The target is the bacterial large ribosomal subunit protein bL21.

Target sequence: MYAIIATGGKQYKVAEGDIIKVEKLGVEAGETYTFDQVLAVSNDKLVVGEPTVAGATVTASVIGDGKAKKVIVYKYKRKTGYHKKNGHRQQYTAVKIEKINA

Starting nanobody, numbered sequentially along the chain: QWQLVESGGGLVQAGGSLRLSCTASGFDLYDYDMGWYRQTAGNEREWVAAIIDGELIAYADSVKGRFTISRDNAKNTVYLQMNSLKPEDTAVYYCAAWEEDGYYIPYYKKYWGQGTPVTVSS

Predicted complex (target, then binder):
Amino acid sequence: MYAIIATGGKQYKVAEGDIIKVEKLGVEAGETYTFDQVLAVSNDKLVVGEPTVAGATVTASVIGDGKAKKVIVYKYKRKTGYHKKNGHRQQYTAVKIEKINA
Amino acid sequence: QWQLVESGGGLVQAGGSLRLSCTASGFDLYDYDMGWYRQTAGNEREWVAAIIDGELIAYADSVKGRFTISRDNAKNTVYLQMNSLKPEDTAVYYCAAWEEDGYYIPYYKKYWGQGTPVTVSS
Repeated sequence: MYAIIATGGKQYKVAEGDIIKVEKLGVEAGETYTFDQVLAVSNDKLVVGEPTVAGATVTASVIGDGKAKKVIVYKYKRKTGYHKKNGHRQQYTAVKIEKINA
Repeated sequence: QWQLVESGGGLVQAGGSLRLSCTASGFDLYDYDMGWYRQTAGNEREWVAAIIDGELIAYADSVKGRFTISRDNAKNTVYLQMNSLKPEDTAVYYCAAWEEDGYYIPYYKKYWGQGTPVTVSS
């Protein structure tokens, strides 16, 4: 079972128990967060929203905020110095997907 | 061939300690987020702890203050130090690594170890 959610201008394919990194939510660690922009849910069959699946939500627990700088900034091109390219201040919120409510 | 191998499980008395290790072969843990899960018979796997980007650490409420996750990139290994163990901690413990994959719609591809059993006797 999975859902496709939209948040922070991006889409994510998620399953219950996943830990994912999304655009910063502004919510404190330990709090519950509900994604209400569910674009699709696949359980037994795929249900696609128009644009969202009515009544579907994804509940998550907030782990905390972090910064995307694990030298992902070009492990391949690390000497070019583009680690602060347009996404240099790309902070994220890590969340654990608790339940897909469809 | 990618592999996560857990070790360090066993039988321990309540109040005791165990240190679980998870060593990766075939890939570099530096590039992955890591965590520990556990499973009791007839139940789904339960999240225990995560270390994200090597620095953001979180624990399930049931283990906070007793368990510590850490990572040693030079040894390509993630640890779970389990202190003040309770009979309720009895489970098969699984190491997981995950990464963002997918080009148009990212998803988190998860890799699992084989599990290491932990039994905490009263």

Every structure and outcome described here comes from computation, and none has been measured.

The first variant carries D101T, in the binder's CDR3, where the aspartate has no lasting contact with the target. The mutation is expected to enhance affinity, and the variant becomes the working design. The threonine makes no lasting contact either. The loop has lost a negative charge and gained a β-branched side chain, which might alter its conformational preferences, but the contacts do not explain the gain.

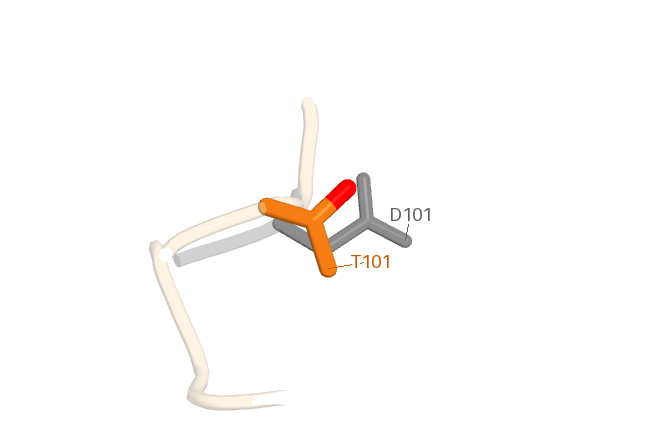
D101T, with the old side chain gray and the new one orange; target residues, blue in close-ups, are too distant to appear here. Here and below, any dashes link polar atoms that lie close in one sampled model; a bond that most other predictions lack is treated as absent in the text.

P106D replaces a CDR3 proline whose backbone is hydrogen-bonded to the backbone of target K13. Computed binding is essentially unchanged, so the proline stays. The aspartate keeps that bond, extends the backbone pairing to target Q11, rests against Y12 and forms a salt bridge with K10. Meanwhile binder W98 loses its hydrogen bond to the backbone of target I19. The added contacts may be offset by this shift, or by the cost of taking water away from a carboxylate.

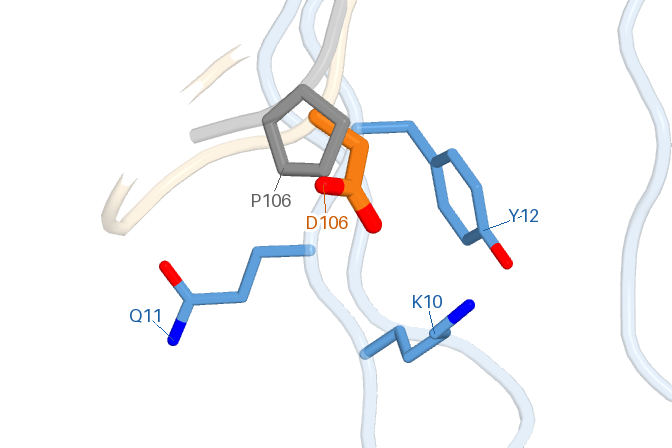
P106D beside target K10, Q11 and Y12.

In CDR2, L56T alters a leucine that lies against target I63 and G64. The result is a predicted loss, and leucine is retained. Threonine only grazes I63. Being shorter and more polar, it probably cannot cover the nonpolar surface that leucine reaches on this strand.

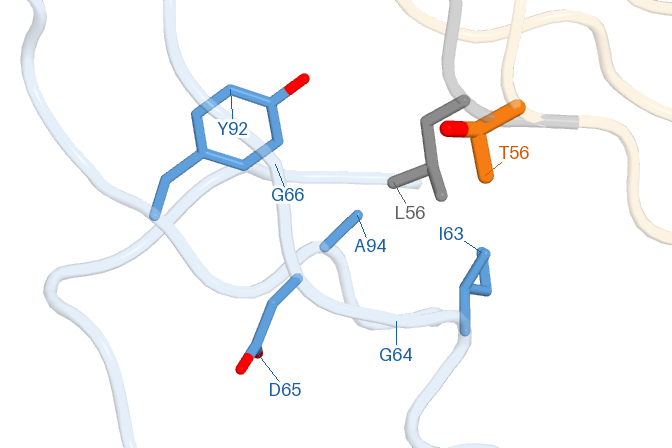
L56T with target residues I63 to G66, Y92 and A94.

Y104E exchanges an aromatic ring for a carboxylate at a CDR3 position that does not consistently touch the target. Predicted affinity holds level, and the mutation is not adopted. The glutamate also finds no partner, which suggests that this part of the loop contributes little to recognition directly.

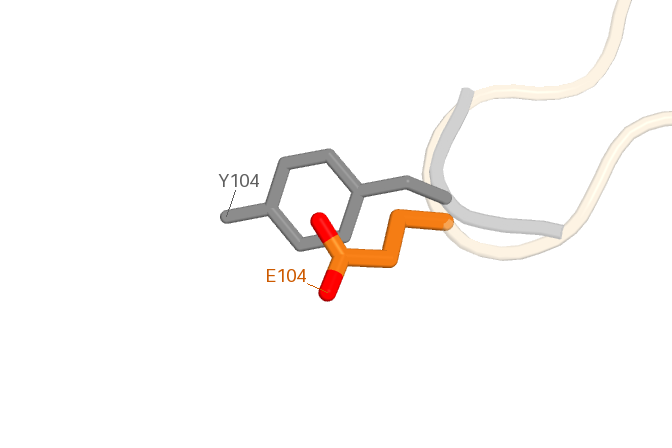
Y104E, with no target residue near enough to draw.

W98D changes the CDR3 tryptophan that both leans on target I19 and hydrogen-bonds to its backbone. This is predicted to impair binding, and the tryptophan remains. Aspartate makes only glancing contact with I19, and binder Y108 loses its hydrogen bond to the backbone of target K21. A small, charged group is probably a poor substitute for a broad indole ring beside an isoleucine, and the disturbance appears to spread to another CDR3 contact.

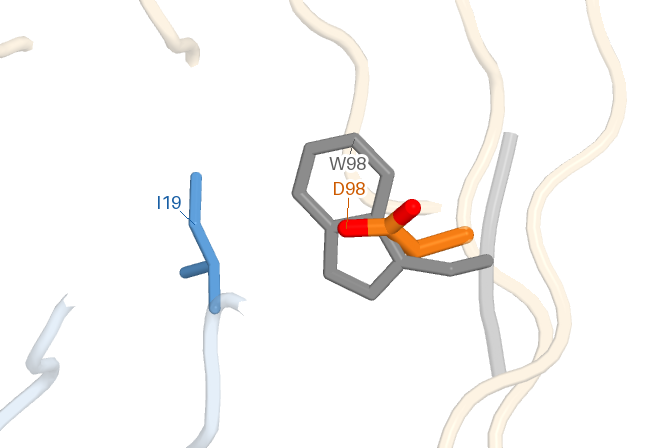
W98D next to target I19.

L56W returns to the CDR2 leucine that covers target I63 and G64. By the model, this variant is much less likely to bind, and it is set aside. No reliable binding arrangement emerges, so the tryptophan's contacts cannot be described. One plausible reading, given that threonine also loses ground, is that the site needs a nonpolar side chain of about leucine's size and cannot accommodate an indole.

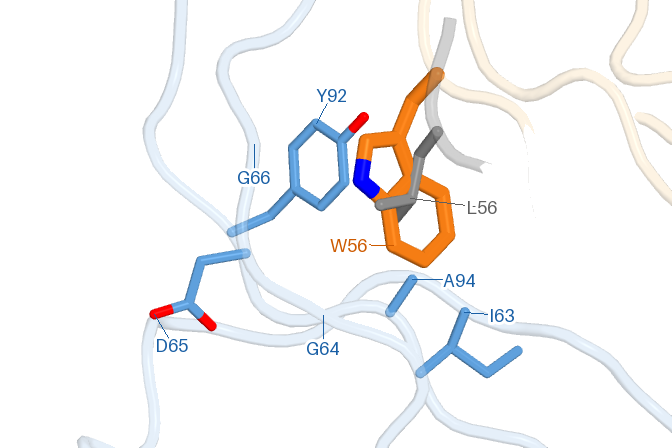
L56W in the region of target I63 to G66, Y92 and A94.

Y108I replaces a CDR3 tyrosine that sits against target I20 and hydrogen-bonds to the backbone of K21. Computed binding goes up sharply, and the mutation joins D101T in the working design. Isoleucine nestles against target D18 and I20. The tyrosine's hydrogen bond is gone, as is the one from binder W98 to the backbone of target I19. A compact, branched side chain seems to fit this surface well enough to outweigh those losses. Exposed hydrogen bonds are often worth little, because water can satisfy the same groups.

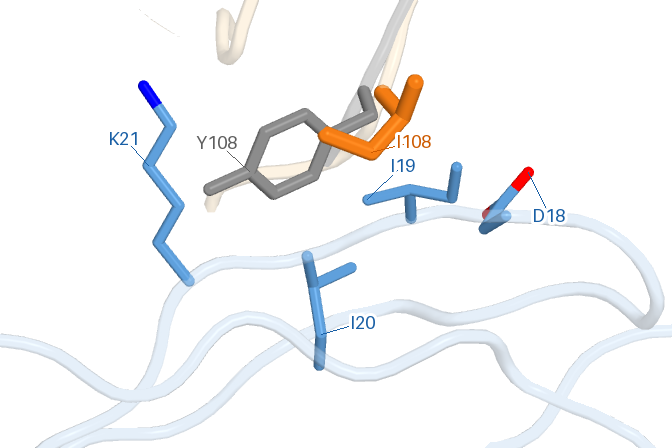
Y108I along target D18, I19, I20 and K21.

G102E adds a side chain to a CDR3 glycine that has no persistent target contact. The mutation is expected to reduce affinity, so glycine is kept. The glutamate does not engage the target, leaving the contacts silent on the cause. Glycine may permit a backbone bend that the loop needs, or the added charge may be unwelcome.

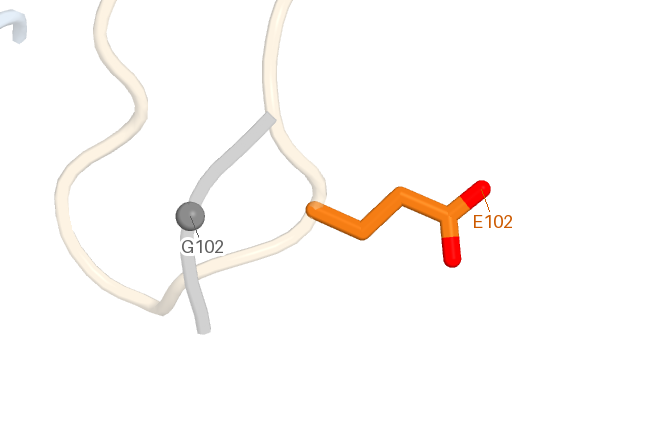
G102E, with the old binder overlaid on the new pose and no target residue close enough to show.

I108F puts an aromatic ring in place of the CDR3 isoleucine that touches target D18 and I20. The predicted loss is large, and isoleucine stays. Phenylalanine contacts target I20 and K21 but not D18. Elsewhere, binder I52 gains contact with target I19, and binder W98 recovers its hydrogen bond to that residue's backbone, without rescuing the variant. Since phenylalanine and tyrosine both fall well short of isoleucine, the likely difficulty is the size and flat shape of the ring, more than the tyrosine hydroxyl.

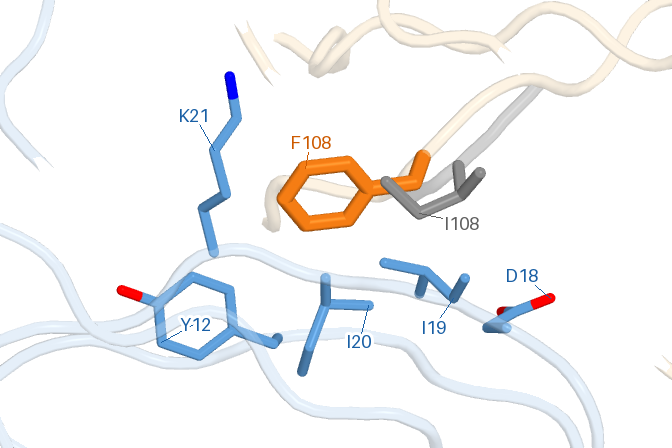
I108F with target Y12 and D18 to K21.

I52F enlarges a CDR2 isoleucine that rests on target I63 and Y92. Computed binding goes down, and the working design keeps I52. The ring touches target I19, I63 and A94 but gives up Y92. Binder L56 and A58 both lose contact with target I63, while L56 picks up target D65 and binder D31 forms a salt bridge with target K69. The larger side chain appears to win its own contacts by displacing its neighbours from a patch that they had covered together.

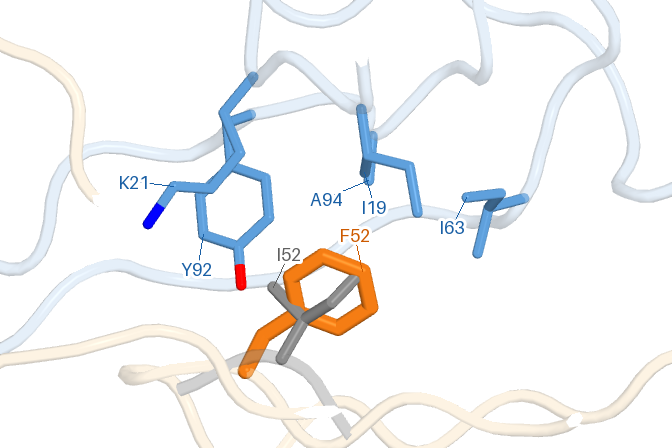
I52F among target I19, K21, I63, Y92 and A94.

P106I revisits the CDR3 proline that pairs through its backbone with target K13. The mutation is predicted to improve binding and is carried forward. Isoleucine makes backbone hydrogen bonds with target Q11 and K13 and lays its side chain against K10 and Y12. Binder E100 now touches target K21 and hydrogen-bonds to its backbone, while binder K110 loses a hydrogen bond to the backbone of target G17.

Proline lacks an amide hydrogen, so replacing it allows fuller pairing with a target strand. Yet aspartate makes the same backbone bonds without a predicted gain. The advantage may therefore lie in setting a nonpolar side chain against the ring of Y12 and the aliphatic stem of K10, although the two mutations are made in different working designs.

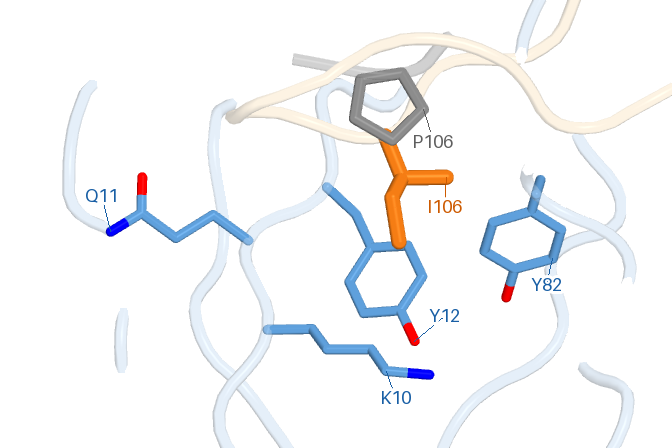
P106I with target K10, Q11, Y12 and Y82.

Y103D substitutes aspartate for a CDR3 tyrosine with no settled partner on the target. The model finds no appreciable change in binding, and tyrosine is retained. The aspartate likewise stays out of contact. Its charge is tolerated here, as glutamate's is at position 104, so the loss with G102E is unlikely to reflect a general aversion to acidic residues in this loop.

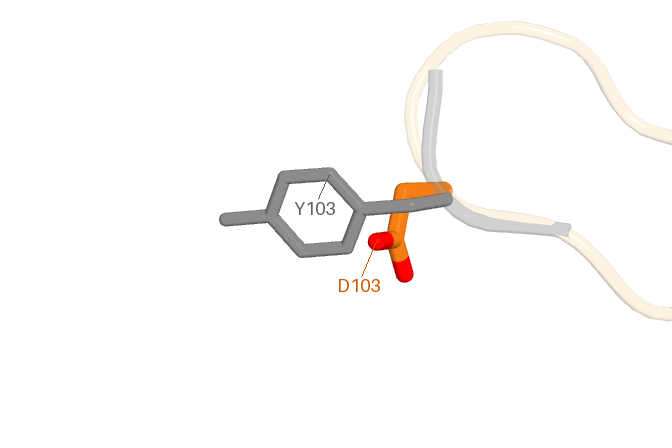
Y103D, with no target residue within drawing range.

E99M trades a CDR3 glutamate, which makes no stable target contact, for an uncharged and flexible side chain. Expected affinity is about the same, and the working design is unchanged. Methionine forms no stable contact either. Added hydrophobicity presumably brings little when there is no surface for it to cover.

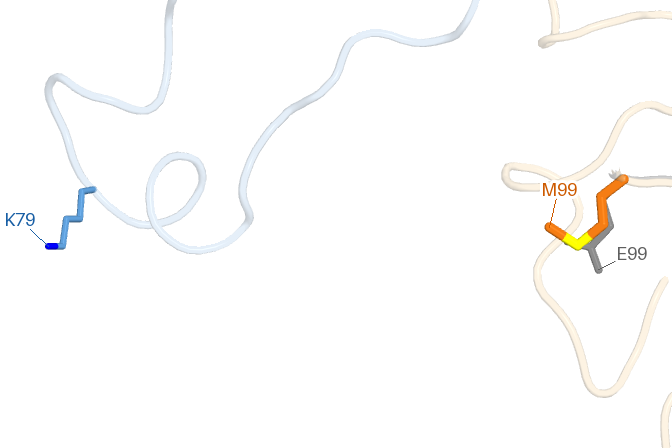
E99M and target K79.

I108K introduces a positive charge where the CDR3 isoleucine meets target D18 and I20. Computed binding goes down steeply, and the mutation is discarded. Lysine lies along target D18 and I19 and hydrogen-bonds to the I19 backbone, but it loses I20 and forms no salt bridge with the nearby aspartate. Taken with the aromatic residues, which do touch I20, this suggests that the site rewards a compact nonpolar shape able to meet D18 and I20 together.

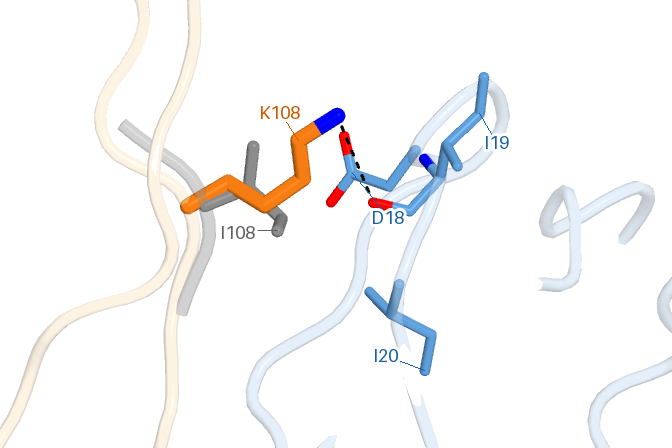
I108K beside target D18, I19 and I20.

In CDR1, Y30E changes a tyrosine that lies against target K69 and hydrogen-bonds to it through the binder's backbone. There is neither a clear predicted gain nor a loss, and tyrosine stays. Glutamate keeps no regular contact with the target, despite carrying a charge opposite to the lysine's. The K69 contact therefore seems peripheral, since it can be given up at little cost.

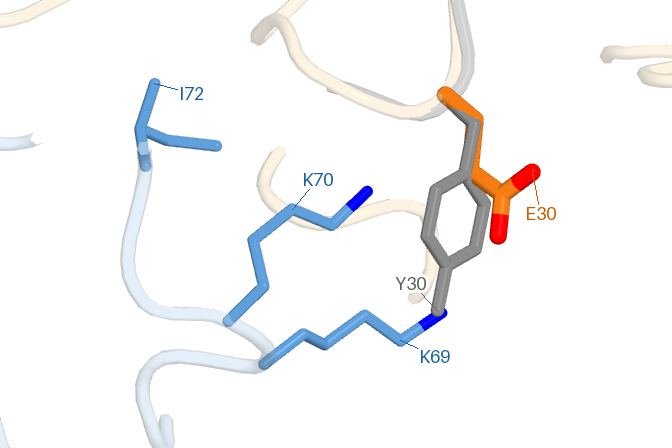
Y30E near target K69, K70 and I72.

D28S removes a negative charge from a CDR1 position that has no sustained contact with the target. Computed binding stays about where it was, so the aspartate is kept. Serine is similarly unengaged, consistent with a position where either small polar residue will serve.

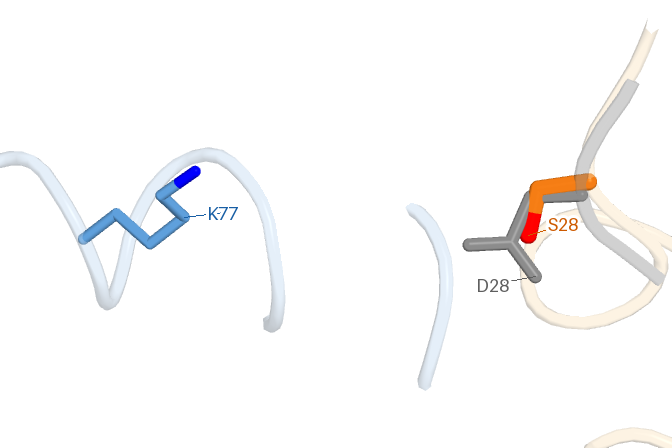
D28S and target K77.

F27Q puts a polar amide in place of a CDR1 phenylalanine that also lacks a regular target partner. By the model, the variant is about as likely to bind as the working design, and it is not taken up. Glutamine gains no contact, which suggests that the interface depends little on this side chain.

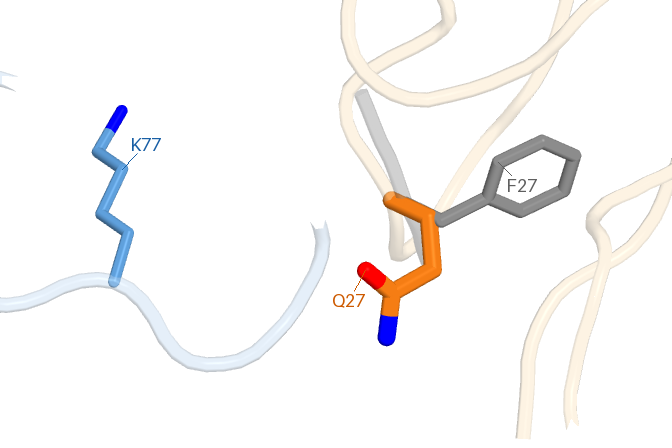
F27Q and target K77.

The best design overall is D101T+P106I+Y108I, whose mutations all lie in CDR3. It shows a large predicted gain over the starting nanobody, and its interface is modelled with confidence.

Final sequence: QWQLVESGGGLVQAGGSLRLSCTASGFDLYDYDMGWYRQTAGNEREWVAAIIDGELIAYADSVKGRFTISRDNAKNTVYLQMNSLKPEDTAVYYCAAWEETGYYIIYIKKYWGQGTPVTVSS

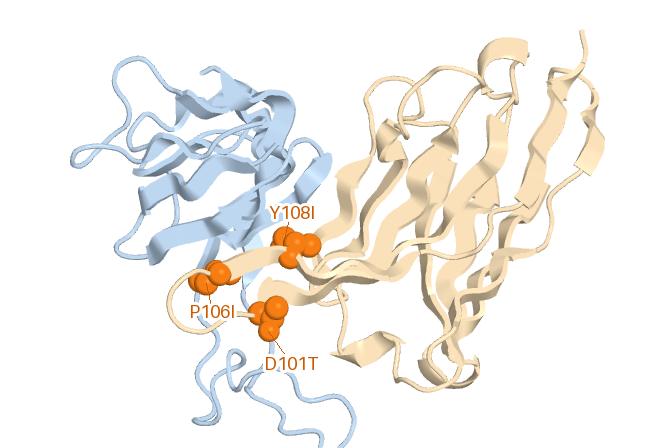
The whole final complex, with the target pale blue, the binder pale orange and the side chains changed by D101T+P106I+Y108I as orange spheres.

Against bL21, the predictions favor a binder that pairs with an exposed strand and covers the neighbouring surface with nonpolar side chains of closely matched size. In CDR3, I105, I106 and Y107 run along target K10 to K13. Of the residues tried at 106, isoleucine does best, offering both a free backbone amide and an aliphatic side chain. Position 108 is especially selective, strongly favoring isoleucine against target D18 and I20 over tyrosine, phenylalanine or lysine. Position 98 favors the broad ring of tryptophan over aspartate on target I19.

In CDR2, I52, L56 and A58 share target I63, and the predictions favor medium-sized aliphatic residues at 52 and 56. Framework W47 adds contact with target I19 and K96. Salt bridges join binder D33 and D53 to target K21, and binder E55 to target R89, although no variant tests these residues or W47 directly.

The changes to avoid, by the model, are bulky rings at 52, 56 and 108, a short polar residue at 56, and a charge in place of nonpolar packing at 98 or 108. Away from the contacts, threonine is favored over aspartate at 101 and glycine over glutamate at 102, for uncertain reasons, while positions 27, 28, 30, 99, 103 and 104 tolerate the substitutions tried. An extra hydrogen bond or salt bridge is no guarantee of a predicted gain here, and the fit of the nonpolar side chains appears to be the better guide.